The starting design was an 81-residue minibinder that lay with helices 2 and 4 against its target, a polymerase beta domain protein from the Patescibacteria group.

Target sequence: MTKSDSLIKSLVAKITDYKPEKVIVFGSLVKGTWSKDSDIDLAIIKKTNQPFYRRAADVRKMLRSRIPLDVFVFTPKEYEEAKKTNELVAEIDRTGRIVYGSAS

Starting binder sequence: MSIDERLDALADEFEEGAREDDEARVEEAFFALADRMRENVGEVSDEAVDELASIFARHFRGYARNFLLSVSFFREAAARQ

In silico complex, binder last:
């Protein structure tokens, strides 16, 4: 098990209390495991009425990670729409690794 | 006061919070900026959005990317009105 795999497992164990539908890791963790000074990039699919820009703060506080987290929380509807129109979300969907929740 | 002047004041608050390592102050300034942007997205230039994103990125990359995604959502919602 690599260091990045252990880190991902630790994050997933903590995030289950948030009750996400899906958690996706993307960015440097997917591309390579040796970017030791890199942020961890997470996309989370979660049903919520909270405004988009407020959601990441709750996840960061819950996870209390020593490694900086770059978190995006989408509702299922937002994710399905944004992956068609937004380059970052399309890249997340194309290259990201599902680490929690239902895979197709 | 113009929307640009109010956004500038909140950006100053964000940066002061960052310099003081005051996470609550940074977060509150960011939320206020995002709230104002949502309310005024049709009146704010691309250049102002990019300038704000650059300010966020100097201190916290995650805020910058969340802000840019938020603005894209605000613009999509406004276009449906």
């Amino acid at each position: 098990m690599t260091k990045s795999d252990s880190l991902i497992k630790s994050l997933v164990a903590k995030i289950t209390d948030y009750k996400p539908e899906k958690v996706i890791v993307f960015g440097s963790l997917v591309k390579g495991t040796w970017s030791k000074d890199s942020d961890i990039d997470l996309a989370i699919i979660k049903k919520t009425n909270q405004p988009f820009y407020r959601r990441a703060a709750d996840v960061r506080k819950m996870l209390r990670s020593r490694i900086p987290l770059d978190v995006f929380v989408f509702t299922p509807k937002e994710y399905e729409e944004a992956k068609k129109t937004n380059e970052l979300v399309a890249e997340i969907d194309r290259t990201g690794r599902i680490v929690y929740g239902s895979a197709s | 006061m113009s929307i640009d002047e109010r956004l500038d004041a909140l950006a100053d608050e964000f940066e002061e919070g960052a310099r003081e390592d005051d996470e609550a102050r940074v977060e509150e300034a960011f939320f206020a900026l995002a709230d104002r942007m949502r309310e005024n997205v049709g009146e704010v230039s691309d250049e102002a959005v990019d300038e704000l994103a650059s300010i966020f990125a100097r201190h916290f990359r995650g805020y910058a990317r969340n802000f840019l995604l938020s603005v894209s959502f605000f613009r999509e919602a406004a276009a449906r009105q």

Helix 2 covered target Tyr53 and formed salt bridges with target Arg54 and Lys61. Helix 4 ran across the target's aromatic Phe52, Tyr53, Phe72 and Phe74, with arginines reaching acidic target residues at either end. All structures and binding effects described here were predicted by computation, not measured. Each variant was built on the best design so far, called the parent sequence.

## Variant 1: E27K+E76N

Binder Glu27 formed a salt bridge with target Lys61, and binder Glu76 hydrogen-bonded to target Thr85. With E27K+E76N, predicted affinity decreased sharply. No reliable binding pose emerged. Placing lysine opposite lysine may have caused repulsion, though the two substitutions were not tested separately.

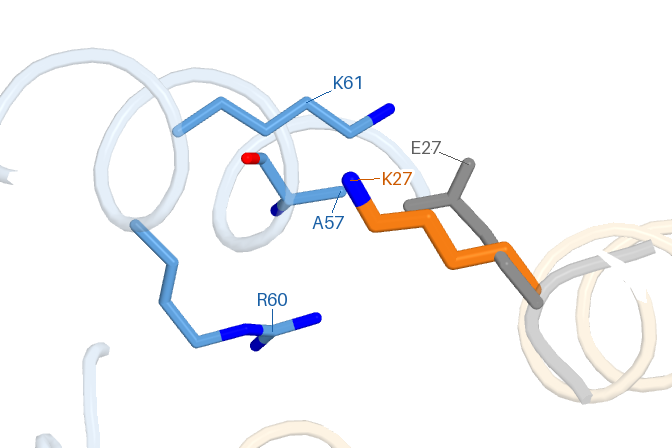
E27K laid onto the parent's pose, with the old side chain gray, the new one orange, and target Ala57, Arg60 and Lys61 blue. Here and below, any dashes link polar atoms that lie close in one sampled model; a bond that most other predictions lack is treated as absent in the text.

## Variant 2: G62A+N66D

G62A+N66D replaced a glycine grazing target Asp70 and an asparagine that touched target Phe72 and hydrogen-bonded to the target's Val71 backbone. Predicted affinity decreased greatly, and the binder could not be placed with confidence. Aspartate lacks asparagine's hydrogen-bond donor and adds negative charge near Asp70, either of which may have contributed.

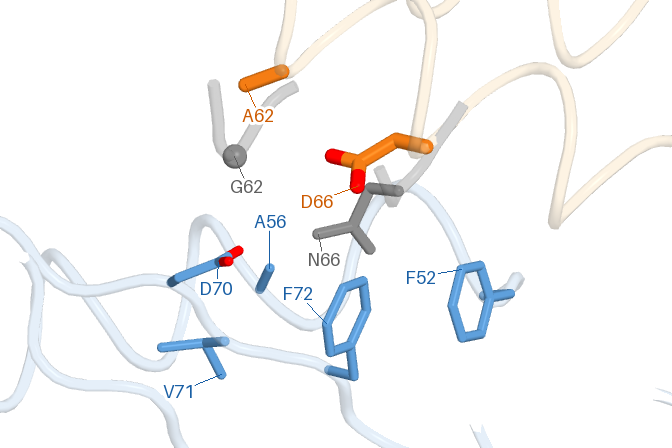
G62A+N66D beside target Asp70, Val71 and Phe72.

## Variant 3: G62H+L69Y

G62H+L69Y enlarged the same glycine and binder Leu69, which rested on target Phe52 and Phe72. A large decrease in predicted affinity followed. The histidine reached target Arg60 and the tyrosine added target Asn86 and Leu88, but binder Asn66 lost its contacts. The extra bulk may have unseated helix 4.

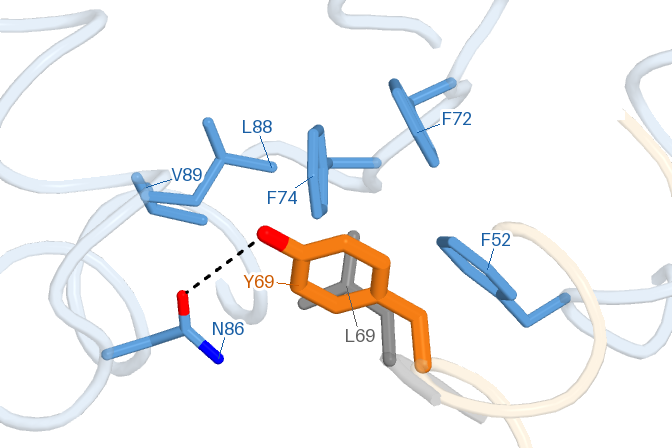
L69Y among target Phe52, Phe72, Asn86 and Leu88.

## Variant 4: F73Y

F73Y added a hydroxyl to a binder ring lying against target Phe52, Phe74 and Ala82. Predicted affinity was essentially unchanged, and the parent sequence was kept. The tyrosine retained only Phe52, suggesting some tolerance for losing the other two contacts.

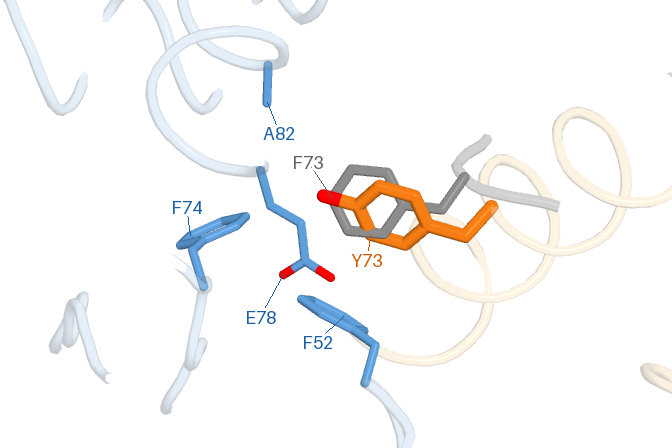
F73Y with target Phe52, Phe74, Glu78 and Ala82.

## Variant 5: S70V

Binder Ser70 sat against target Tyr53. S70V decreased predicted affinity. Valine touched both target Phe52 and Tyr53, and new contacts appeared elsewhere, but binder Arg80 lost its salt bridge to target Glu81. A branched side chain may have been too wide here, shifting the helix.

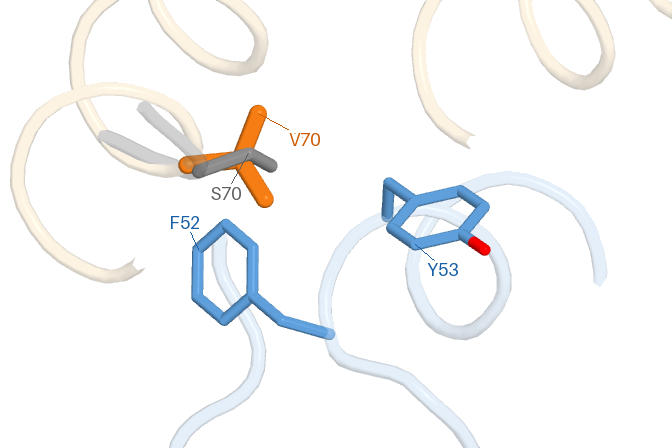
S70V facing target Phe52 and Tyr53.

## Variant 6: F73Y+E76L

F73Y+E76L altered the ring on target Phe52, Phe74 and Ala82 again, along with the glutamate bonded to target Thr85. Predicted affinity stayed about level, and neither substitution was adopted. Tyrosine kept only Phe52, leucine found no lasting partner, and binder Asn66 and Arg80 lost their contacts, while binder Phe60 gained target Pro68. The contacts do not explain why these losses cost so little.

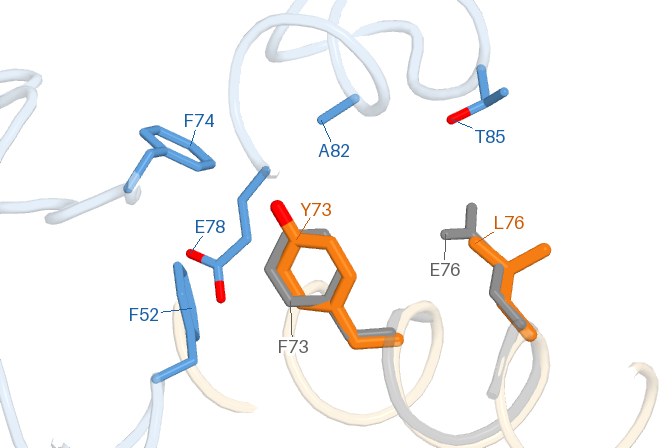
F73Y+E76L near target Phe52, Phe74, Ala82 and Thr85.

## Variant 7: S72D

Binder Ser72 only brushed Asn86, in a target loop. With S72D, predicted affinity increased, and this variant became the parent sequence. Aspartate hydrogen-bonded to Asn86, probably because its longer side chain brought an acceptor within reach of the amide. Binder Phe60 also met target Pro68, although binder Asn66 and Glu76 lost their hydrogen bonds.

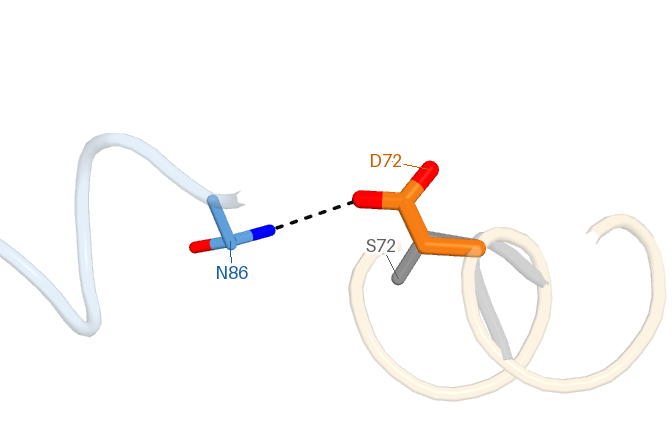
S72D next to target Asn86.

## Variant 8: L69M+S70G

In the new parent sequence, Leu69 contacted target Phe52, Phe72, Phe74 and Asn86, while binder Ser70 skimmed target Phe52 and Tyr53. L69M+S70G brought a decrease in predicted affinity. Methionine additionally reached target Val89, but glycine made only faint contact with Phe52. Both new residues are flexible, and glycine in particular may have destabilized the helix.

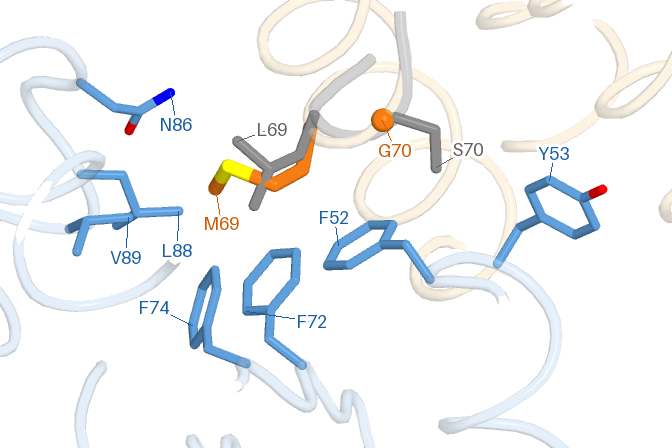
L69M+S70G with target Phe52, Tyr53, Phe72 and Val89.

## Variant 9: E27D+F31W

E27D+F31W shortened the acid paired with target Lys61 and enlarged the ring lying on target Tyr53 and Arg54. Predicted affinity decreased steeply, leaving no trustworthy pose to inspect. Aspartate may have fallen short of the lysine, or tryptophan may have crowded the target helix.

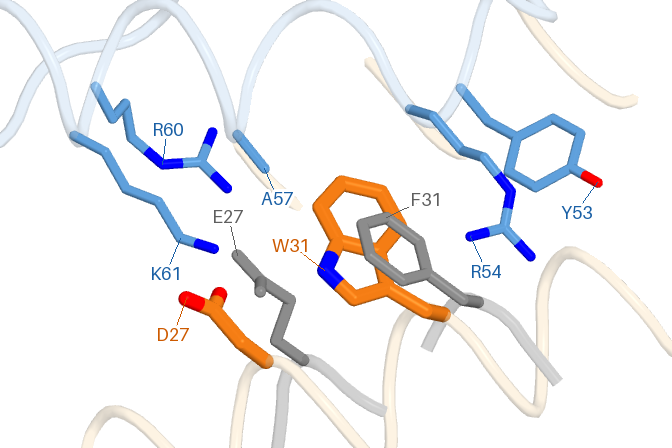
E27D+F31W near target Tyr53, Arg54, Ala57 and Lys61.

## Variant 10: Y63D+R80K

Binder Tyr63 and Arg80 made only glancing contact with target Arg60 and Glu81, respectively. Y63D+R80K caused a large decrease in predicted affinity, and the binder's placement became uncertain. Such light contacts hardly explain the result, though the new aspartate might have been repelled by target Asp39, Asp41 and Asp70.

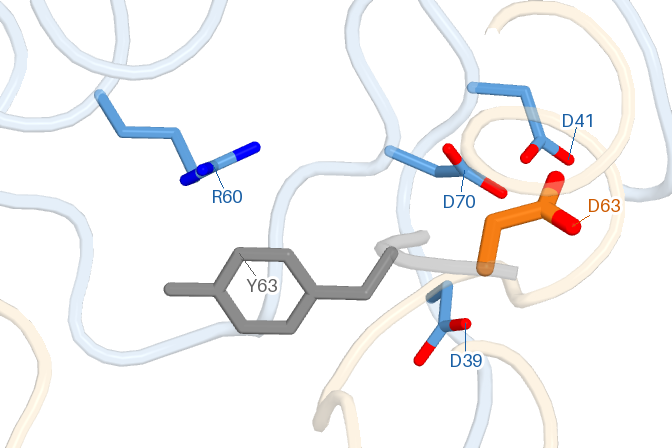
Y63D laid onto the parent's pose, with target Asp39, Asp41, Arg60 and Asp70.

## Variant 11: F74I+E76M

F74I+E76M replaced a binder ring resting on target Tyr53 and a glutamate now just skimming target Thr85. Predicted affinity decreased. Isoleucine held no consistent target contact, and methionine only brushed Thr85. Lost aromatic packing is a plausible cause, even though binder Phe30 gained contact with Tyr53.

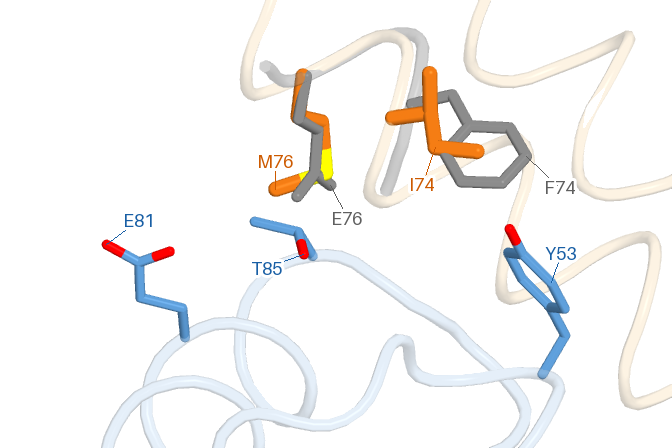
F74I+E76M with target Tyr53, Glu81 and Thr85.

## Variant 12: A34M+D35M

Binder Ala34 and Asp35 both touched target Tyr53, and the aspartate also hydrogen-bonded to it and formed a salt bridge with target Arg54. Under A34M+D35M, predicted affinity decreased. Binder Met34 still met Tyr53, but Met35 scarcely reached either partner. Losing the two polar interactions probably contributed.

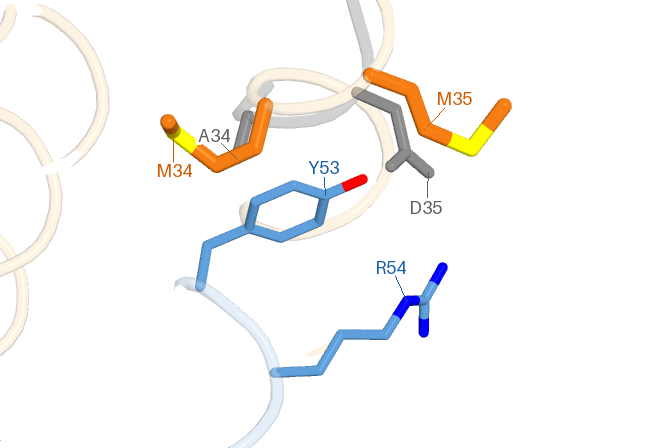
A34M+D35M beside target Tyr53 and Arg54.

## Variant 13: S70A+E76R

S70A+E76R changed the serine lightly touching target Phe52 and Tyr53 and the glutamate lightly touching target Thr85. Predicted affinity increased, and both substitutions joined S72D in the parent sequence. Alanine settled against both rings, arginine lay along Thr85 and hydrogen-bonded to its backbone, and binder Asn66 regained its contacts. Alanine is compact and favors helices, while arginine offers a far-reaching donor, so either could have helped.

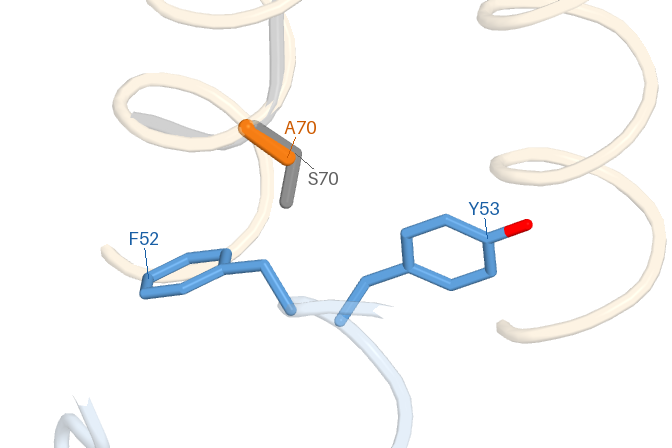
S70A facing target Phe52 and Tyr53.

## Variant 14: D35E

D35E lengthened the binder acid that engaged target Tyr53 and Arg54. There was little change in predicted affinity, so aspartate stayed. Glutamate kept the hydrogen bond to Tyr53 but lost the packing and salt bridge, and binder Arg38 lost its own bond to Tyr53. Preserving the charge and one hydrogen bond may have been enough.

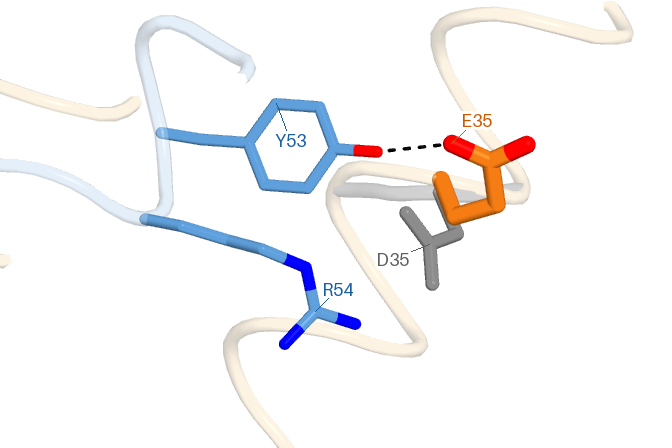
D35E beside target Tyr53 and Arg54.

## Variant 15: A34S+L69V

Binder Ala34 touched target Tyr53, while binder Leu69 now contacted target Phe52, Phe72, Phe74, Asn86 and Val89. A34S+L69V increased predicted affinity, and both were carried forward. Serine stayed on Tyr53, and valine kept only Phe52 and Phe72. A smaller residue at binder position 69 may have let the helix sit more comfortably, consistent with the tyrosine and methionine variants, but the serine's share cannot be separated.

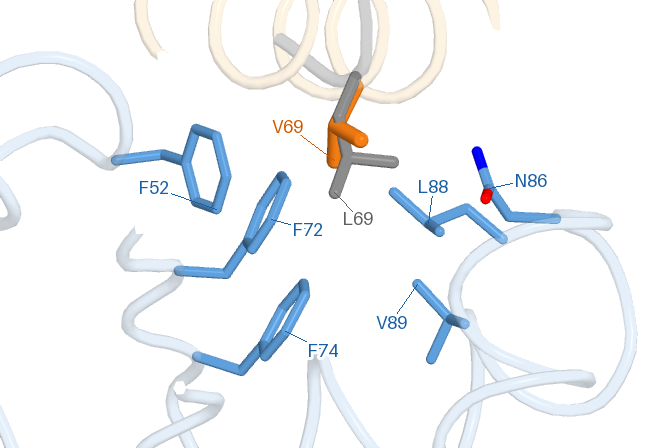
L69V among target Phe52, Phe72, Phe74, Asn86 and Val89.

## Variant 16: A70F+R80N

A70F+R80N replaced the alanine against target Phe52 and Tyr53 and the arginine once more paired with target Glu81. Predicted affinity decreased sharply. Phenylalanine touched both rings, but binder Phe74 lost target Tyr53, and asparagine had no stable partner. Crowding and the missing salt bridge could both have mattered.

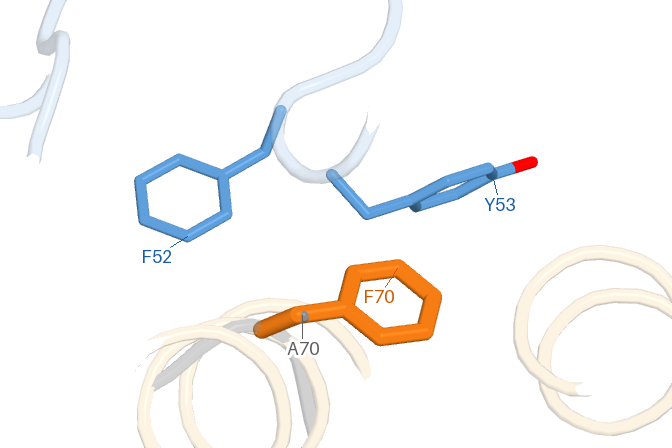
A70F facing target Phe52 and Tyr53.

## The final design

Variant 15 was the best overall, carrying A34S+L69V+S70A+S72D+E76R, with a large increase in predicted affinity over the start.

Final binder sequence: MSIDERLDALADEFEEGAREDDEARVEEAFFALSDRMRENVGEVSDEAVDELASIFARHFRGYARNFLVAVDFFRRAAARQ

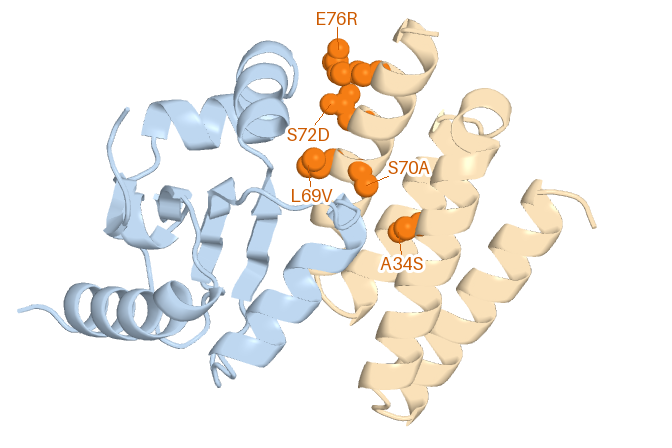
The final complex, with the target pale blue, the binder pale orange and the substituted side chains as orange spheres.

## What this target wants from a binder

The predictions favored hydrophobic side chains of carefully matched size over target Phe52, Tyr53, Phe72 and Phe74: compact valine and alanine at binder positions 69 and 70, and aromatic rings at 73 and 74. Binder Phe31 extended this packing to target Arg54 and Ala57.

Around that core, they favored complementary polar groups. Acids at binder positions 27 and 35 paired with target Lys61 and Arg54, and binder arginines 61, 65 and 80 faced target Asp39, Asp41, Asp70 and Glu81. Binder Asp72 hydrogen-bonded to target Asn86, while binder Asn66 and Arg76 bonded to the target backbone at Val71 and Thr85.

The predictions disfavored variants with extra bulk at binder position 69, glycine or anything as large as valine at 70, no ring at 74, no acid at 35, reversed charge at 27, or new acids at 63 or 66. Most of these substitutions came in pairs, so their individual effects remain inferences.